The target was a winged helix-turn-helix domain-containing protein from Streptomyces.

Target sequence: MAVTEGPAREVDHGSATPVYVQIARFVIEDIESGKLPVGRRIPSESAMKGEFGVARDTARHAVDYLRTEGYVHTVPQRGTFVLDRSAAPKAE

Starting minibinder, 87 residues: MSKRQRRVMERAFEVIKALAEKLKNGEELDEEDEGFLLALIEYYGENYPEFKSVYRKYLKSGGSSSKYAKLAAEMYEAMRDFLERNQ

Predicted starting complex, target first:
Amino acid sequence: MAVTEGPAREVDHGSATPVYVQIARFVIEDIESGKLPVGRRIPSESAMKGEFGVARDTARHAVDYLRTEGYVHTVPQRGTFVLDRSAAPKAE
Amino acid sequence: MSKRQRRVMERAFEVIKALAEKLKNGEELDEEDEGFLLALIEYYGENYPEFKSVYRKYLKSGGSSSKYAKLAAEMYEAMRDFLERNQ
């Protein structure tokens, strides 16, 4: 089952927004919508690489962004888990 | 702590409460729930001194699943106590 449900979400290599930020924002949309609730594992870097057609380092950078922004925490060899669902309180 | 940080912790607390109850009742956690238990212990243990005790016990366990019931119960209690003190 794909992390990004519905229509294909594609990165824009021509955008001023770095590609890794664009990927992270797609994941944040899933977190804020409740598609990825607290406790759920986000897609692996390999899954992001395959879905968005990007280099592994770009996918890793997206995960780093999510971690730095406080959305997720990575447990080595087990994955990266959602810690925060409440980033968009007015939507709820 | 900020109101946002508290809300995040309250959401995580609701999940940990359910996991601790599952283990108390003799149920096993699936791999994803185990991972989240560990993620909570690591995150709060690394960032808040109030959680250092449970974090050290987790590290000492070597990640052994035989310790998860005790770790979950202690994490639940630590989070509950923290939230009550920091209103």

All structures and binding outcomes here came from computation, and none was measured.

Round 1 introduced R7E+V15L+G35L. On binder helix 1, R7 had no stable target contact and V15 grazed target V38; on helix 2, G35 lay just within reach of target V75, R78 and F81. The variant's predicted affinity decreased sharply, and the starting design remained the parent sequence. No reliable complex emerged. Leucine may have needed room that glycine, with no side chain, did not, but its effect could not be separated from the others.

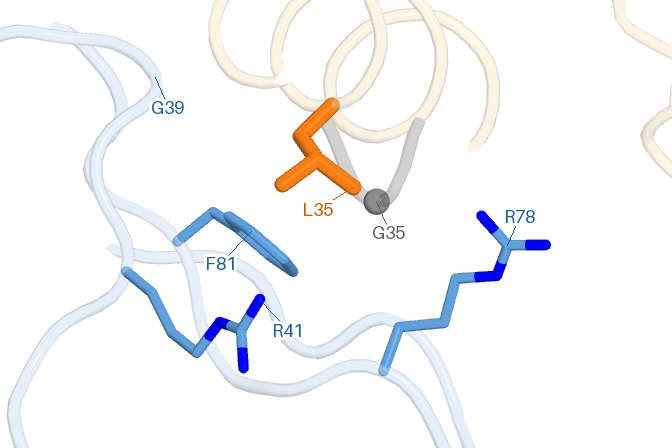
Binder substitution G35L, with the old residue gray, the new one orange and target G39, R41, R78 and F81 blue. Here and below, any dashes link polar atoms that lie close in one sampled model; the text goes by what most predictions agree on, which may be fewer bonds.

Round 2 tested F36I+E42V on binder helix 2. F36 rested against target V38, G39, F81 and L83, while E42 packed against and hydrogen-bonded to target H73. In the model, the pair made the binder far less sticky, and it was dropped. The variant could not be placed with confidence. Isoleucine probably covered less of the nonpolar patch than the aromatic ring, and valine's side chain could not supply a hydrogen bond.

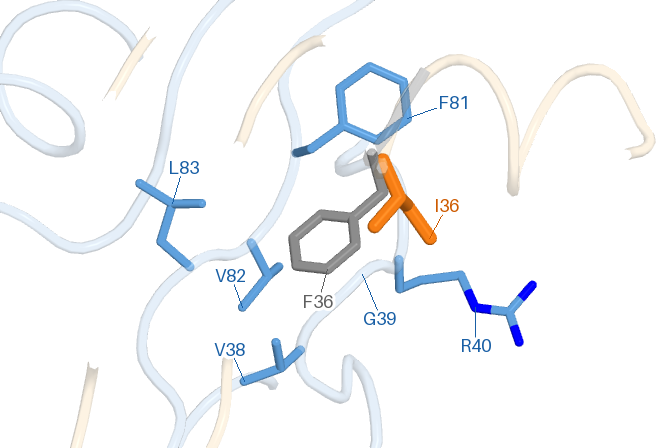
F36I overlaid on the parent's pose, near target V38, G39, F81 and L83.

Round 3 made E31Q+E42N. Binder E31 had only brushed target R41 and R78, and E42 held target H73. The complex was predicted to form much less readily, so the parent sequence stayed. Its geometry was uncertain. Both substitutions removed negative charge, which may have weakened attraction to this arginine-rich face of the target.

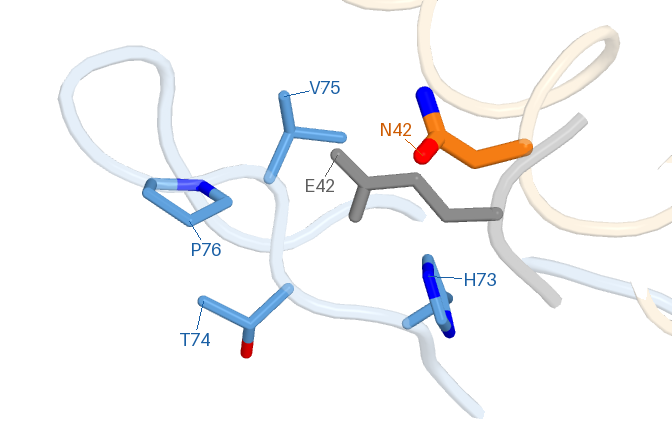
E42N beside target H73, T74, V75 and P76.

Round 4 placed R4K+R7F on binder helix 1, where R4 formed a salt bridge with target D84 and R7 had no lasting partner. The computed change in binding was a large decrease, and neither substitution was kept. No dependable binding mode was found. Since lysine preserved the charge at position 4, the parent's contacts offered little explanation.

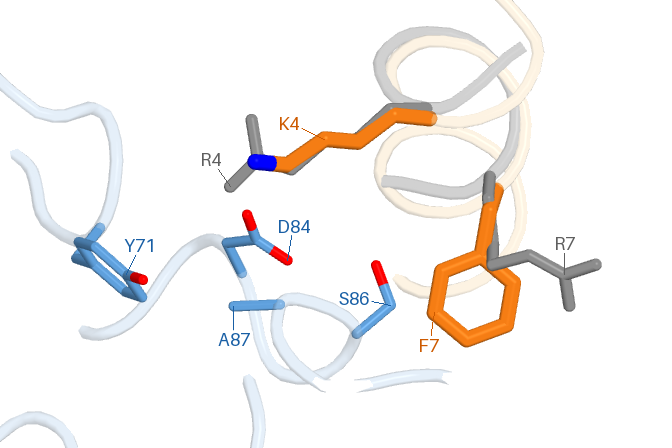
R4K+R7F overlaid on the parent's pose, with target Y71, D84, S86 and A87.

Round 5 tried L38I+L40V on binder helix 2. L38 lay against target strand residues V75 and R78, and L40 skimmed target L83. The prediction classed this mutant as affinity-enhancing, and it became the parent sequence. I38 and V40 kept the same contacts as the leucines. The beta-branched side chains may have subtly improved the fit, but the contacts did not show how.

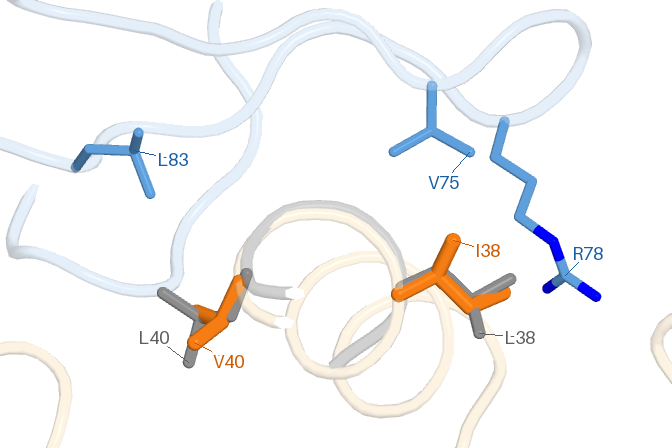
L38I+L40V with target V75, R78 and L83.

Round 6 combined G35N+I38M. Binder G35 sat lightly against target V75, R78 and F81, and I38 leaned on the same V75 and R78. The variant's modelled affinity fell steeply, and it was discarded. There was no trustworthy structure to inspect. As in round 1, crowding at position 35 was plausible, although the longer, more flexible methionine could also have contributed.

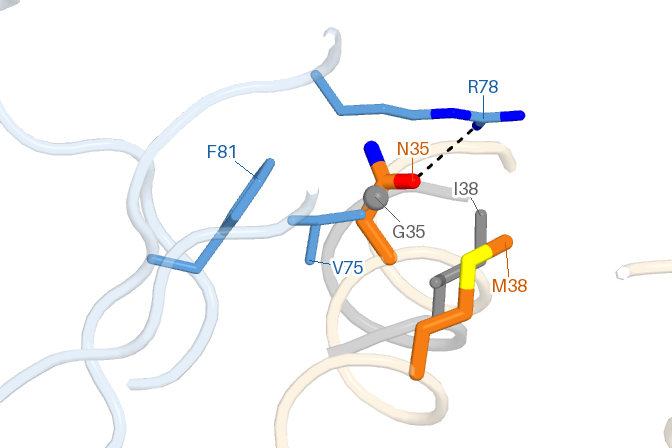
G35N+I38M with target V75, R78 and F81.

Round 7 introduced G35D+A39D, a helical turn apart. Binder G35 bordered target V75, R78 and F81, while A39 nestled against target H73 and F81. The substitutions left the binder much less sticky in the prediction and were not retained. No well-defined complex resulted. Despite the nearby target arginines, carboxylates at these close-fitting positions probably cost too much in space and lost hydration.

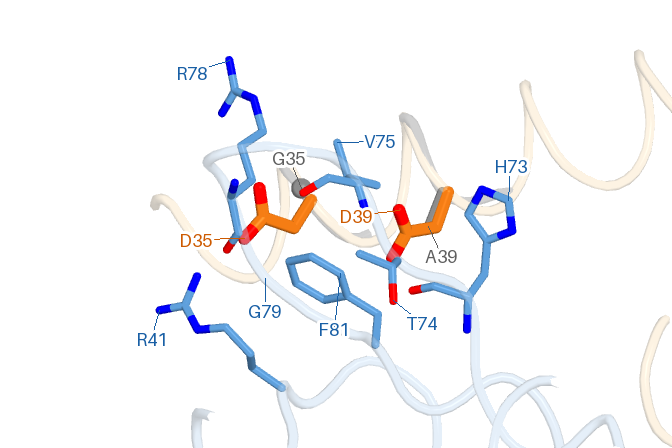
G35D+A39D overlaid on the parent's pose, near target H73, V75, R78 and F81.

Round 8 tested E31Y+E42M. In the current parent sequence, E31 formed a salt bridge with target R41, and E42 still hydrogen-bonded to target H73. The complex was expected to form far less readily, and the parent sequence stood. Y31 lay against target R41 and R78, and M42 shifted to target V75 and P76. Binder E32 gained a salt bridge with target R41 but stopped packing against R40. The new contacts apparently did not repay the polar interactions given up.

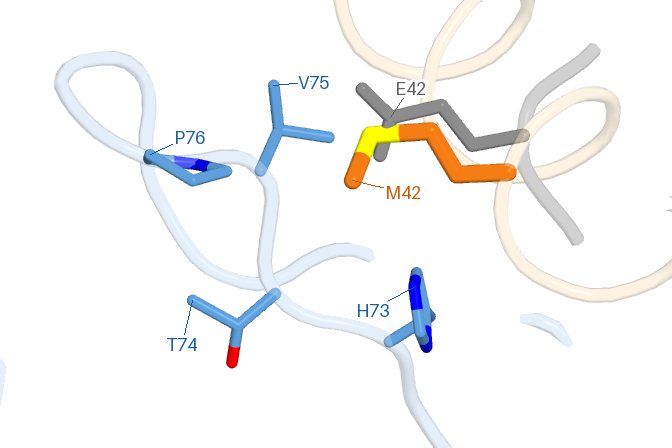
E42M beside target H73, T74, V75 and P76.

Round 9 made G35V+E46N on binder helix 2. Both original residues had marginal contacts, G35 with target V75, R78 and F81, and E46 with target H73. The predicted effect on binding was a large loss, so the pair was set aside. The binder's placement was unresolved. Leucine, asparagine, aspartate and valine at position 35 had now all accompanied steep losses, suggesting a need for glycine, though none was tested alone.

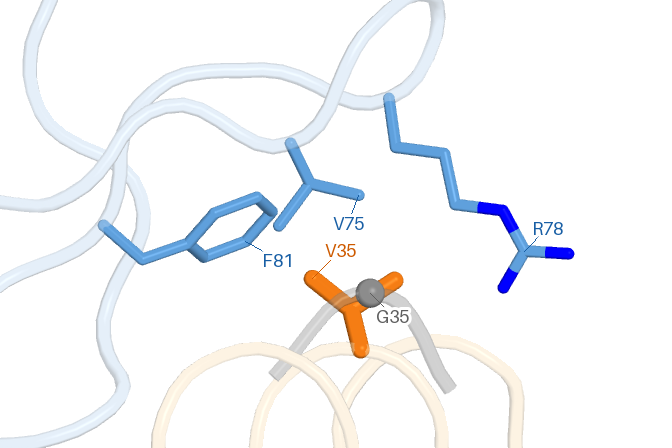
G35V facing target V75, R78 and F81.

Round 10 tried E32W+I38Y. Binder E32 packed against target loop residue R40, formed a salt bridge with it and hydrogen-bonded to the R41 backbone; I38 contacted target V75 and R78. The mutant was computed to be strongly affinity-reducing and was rejected. It had no credible bound arrangement. Lost charge pairing and added aromatic bulk were both possible causes.

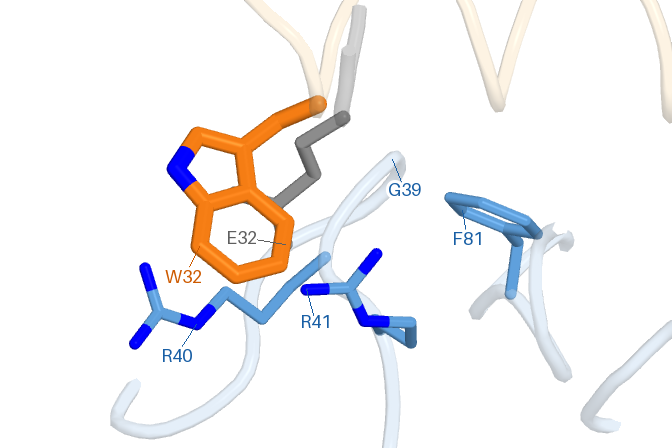
E32W near target G39, R40, R41 and F81.

Round 11 combined E32A+E46D+Y68N. Binder E32 engaged target R40 and R41, E46 grazed target H73, and Y68, on helix 4, hydrogen-bonded to target R78. The variant's predicted affinity dropped greatly, leaving the parent sequence unchanged. The complex could not be modelled reliably. All three side chains became shorter, and A32 and N68 were probably unable to maintain the bonds to the target arginines.

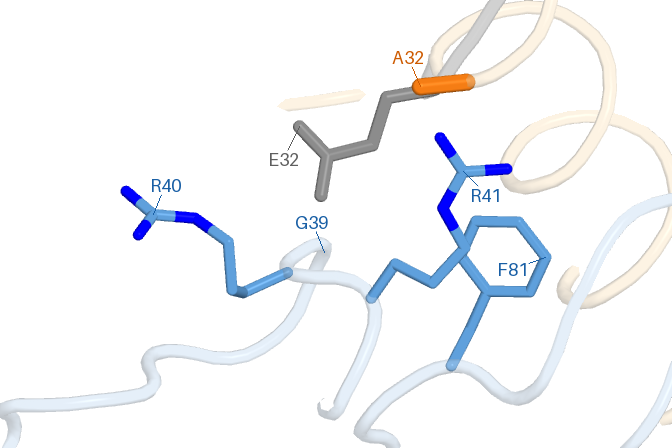
E32A near target G39, R40, R41 and F81.

Round 12 introduced R11K+E31D. R11, on binder helix 1, rested against target V38 and R85, and E31 paired with target R41. In the model, these substitutions rendered the binder stickier, and the variant became the parent sequence. K11 contacted target V38 and D84, forming a salt bridge with D84 as binder R4 lost its own. D31 bridged to both target R41 and R78, and binder E32 added packing against R41. Better-placed charges may have explained the gain, but neither substitution could be credited alone.

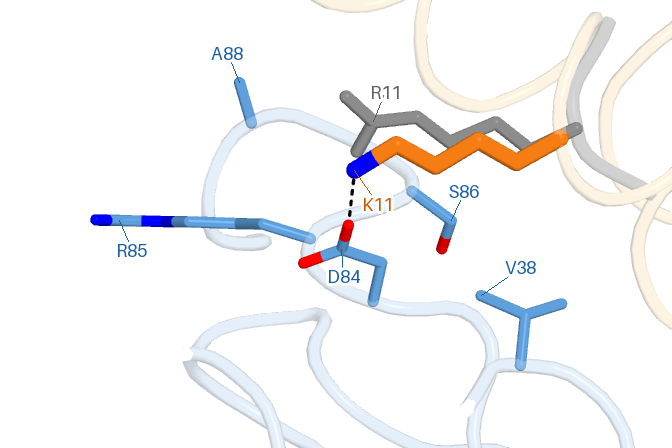
R11K among target V38, D84, R85 and S86.

Round 13 tested K11R+A12H+I38L. Binder K11 touched target V38 and paired with D84, A12 brushed target V38, and I38 met target V75 and R78. The complex was predicted to form about as readily as before, and the parent sequence was retained. R11 kept only the V38 contact, and the D84 salt bridge returned to binder R4. L38 touched V75 without R78, while H12 packed against target L83 and hydrogen-bonded to its backbone. Gains at position 12 may have offset losses from the two reversions.

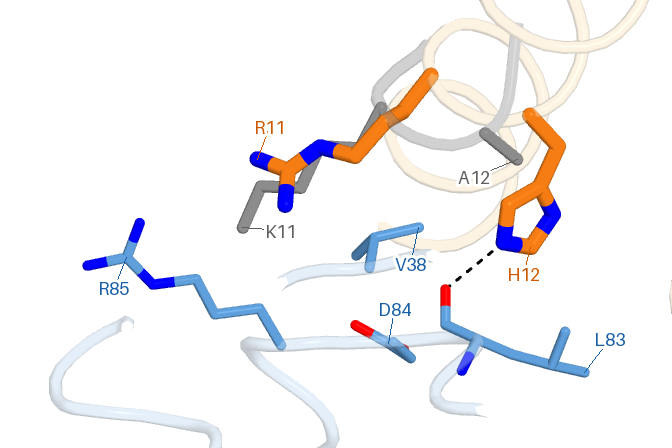
K11R+A12H with target V38, L83, D84 and R85.

Round 14 made Y43E+Y44H on binder helix 2. Y43 spread across target H73, L83, S86 and A87, whereas Y44 scarcely reached S86. The computed change in binding was a steep decrease, and the pair was dropped. No convincing complex was obtained. Replacing a broad aromatic surface with a charge beside target L83 was a likely cost, although H44 may have added to it.

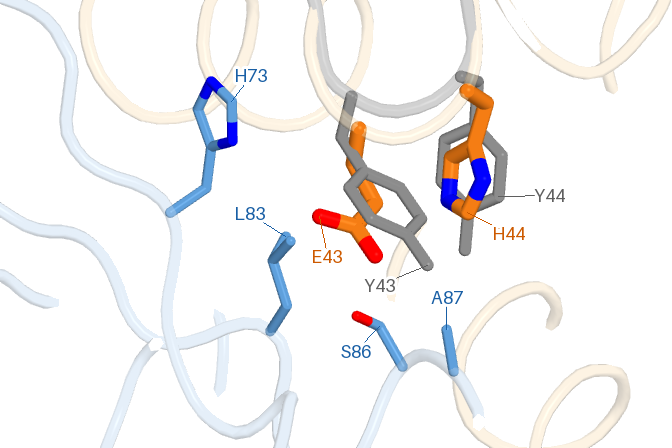
Y43E+Y44H overlaid on the parent's pose, with target H73, L83, S86 and A87.

Round 15 tried E32Q+Y43I. Binder E32 held target R40 by a salt bridge and R41 through its backbone, and Y43 covered target H73, L83, S86 and A87. The prediction classed the mutant as affinity-reducing, and it was not carried forward. Q32 preserved the packing and hydrogen bond but not the salt bridge, and I43 reached only H73 and L83. Binder Q5 gained contact with target S86, but K11 lost its bridge to target D84, and A39 and E42 lost packing against target F81 and H73, respectively. Partial preservation of the contacts may have made this loss milder than those with other replacements at 32 or 43.

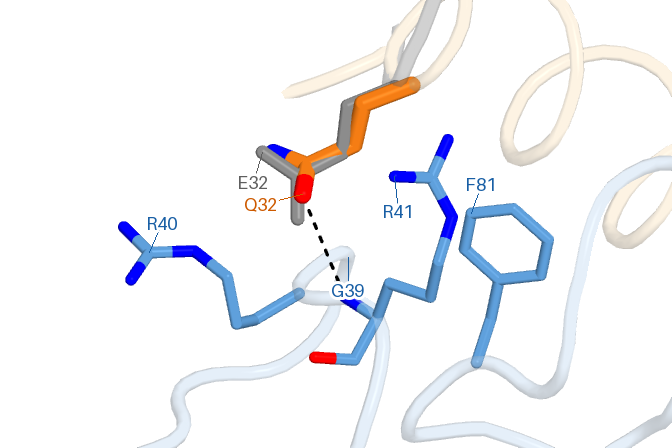
E32Q near target G39, R40, R41 and F81.

Round 16 combined V8A+A12N+D31E. Binder V8 lay against target R85 and S86, A12 skimmed target V38, and D31 paired with target R41 and R78. The variant's predicted affinity increased, and it became the parent sequence. A8 rested on target D84, while N12 packed against target L83 and D84 and hydrogen-bonded to the D84 backbone. The restored E31 bridged only to R41. Binder V40 and Y43 gained packing against target L83 and R85, respectively, while K11, A39 and E42 lost theirs against target V38, F81 and H73. A smaller residue at 8 and a polar one at 12 may together have seated helix 1 better along the target loop.

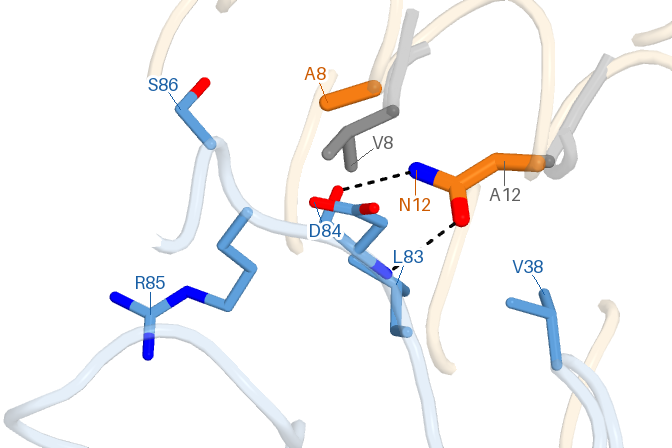
V8A+A12N with target V38, L83, D84, R85 and S86.

Round 17 introduced Q5T+E32W. Q5, on binder helix 1, grazed target S86, and E32 retained its bonds to target R40 and R41. The pair made the modelled binder far less sticky and was discarded. T5 remained peripheral. W32 merely rested against R41, without the R40 salt bridge or the backbone hydrogen bond, and binder E31 lost its bridge to R41. Together with rounds 10, 11 and 15, this suggested that the carboxylate at 32 mattered more than bulk.

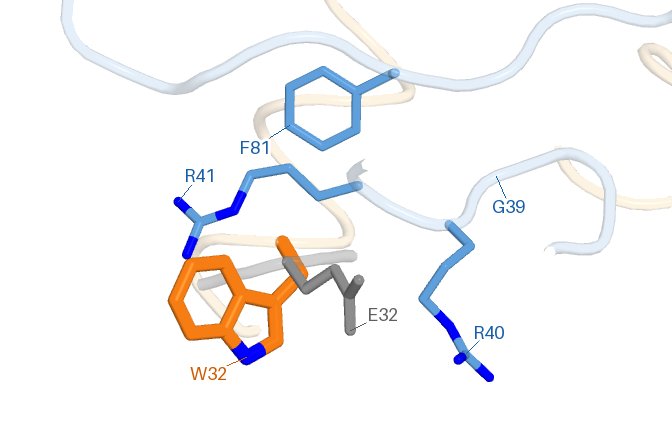
E32W beside target G39, R40, R41 and F81.

Round 18 tested Q5M+F36L. Binder Q5 lightly touched target S86, and F36 covered target V38, G39, F81 and L83. The complex was expected to form much less readily, so the parent sequence stayed. M5 reached target A87, but L36 kept only G39 and F81. Binder E32 and V40 also lost packing against target R40 and L83, respectively. As suspected with isoleucine in round 2, a smaller aliphatic side chain seemed unable to span the patch.

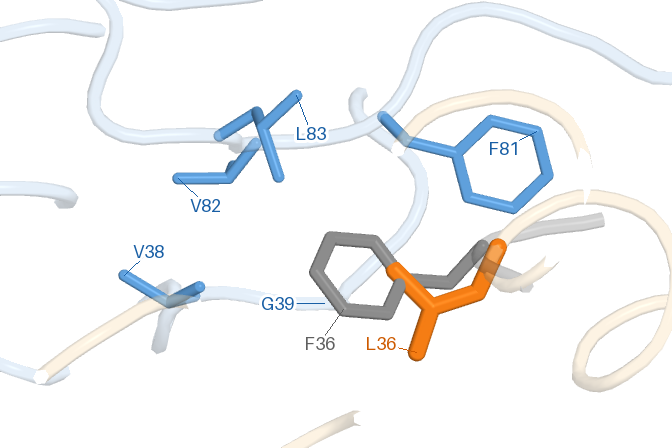
F36L among target V38, G39, F81 and L83.

The best design came from round 16 and was predicted to bind far better than the start, with a confidently modelled interface. It carried V8A+R11K+A12N+L38I+L40V, position 31 having returned to glutamate.

Final sequence: MSKRQRRAMEKNFEVIKALAEKLKNGEELDEEDEGFLIAVIEYYGENYPEFKSVYRKYLKSGGSSSKYAKLAAEMYEAMRDFLERNQ

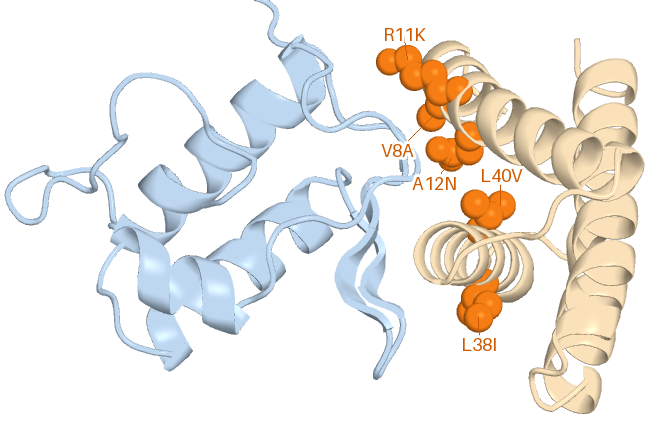
The whole final complex, with the target pale blue, the binder pale orange and side chains that differ from the start as orange spheres.

Because substitutions always came in groups, preferences at single positions remained inferences. The predictions favored a close-fitting nonpolar center on binder helix 2: an aromatic F36 across target V38, G39, F81 and L83, a branched I38 against target V75 and R78, and V40 and an aromatic Y43 against target L83. Between these, they favored keeping G35 and A39 small.

Around that center, they favored acidic binder residues facing the target's arginines: glutamate or aspartate at 31 for R41, and E32 for R40 and the R41 backbone. Binder E42 supplied a hydrogen bond to target H73, while Y68 and the never-varied E34 held target R78. On binder helix 1, the preferred combination was a small A8, a positive K11 and a hydrogen-bonding N12 around target D84, with V15 against target V38.

The changes to avoid in the binder, according to the predictions, were any side chain at 35, a charge at 39 or 43, a smaller aliphatic residue at 36 or 43, a long or aromatic one at 38, and loss of the carboxylate at 31, 32 or 42.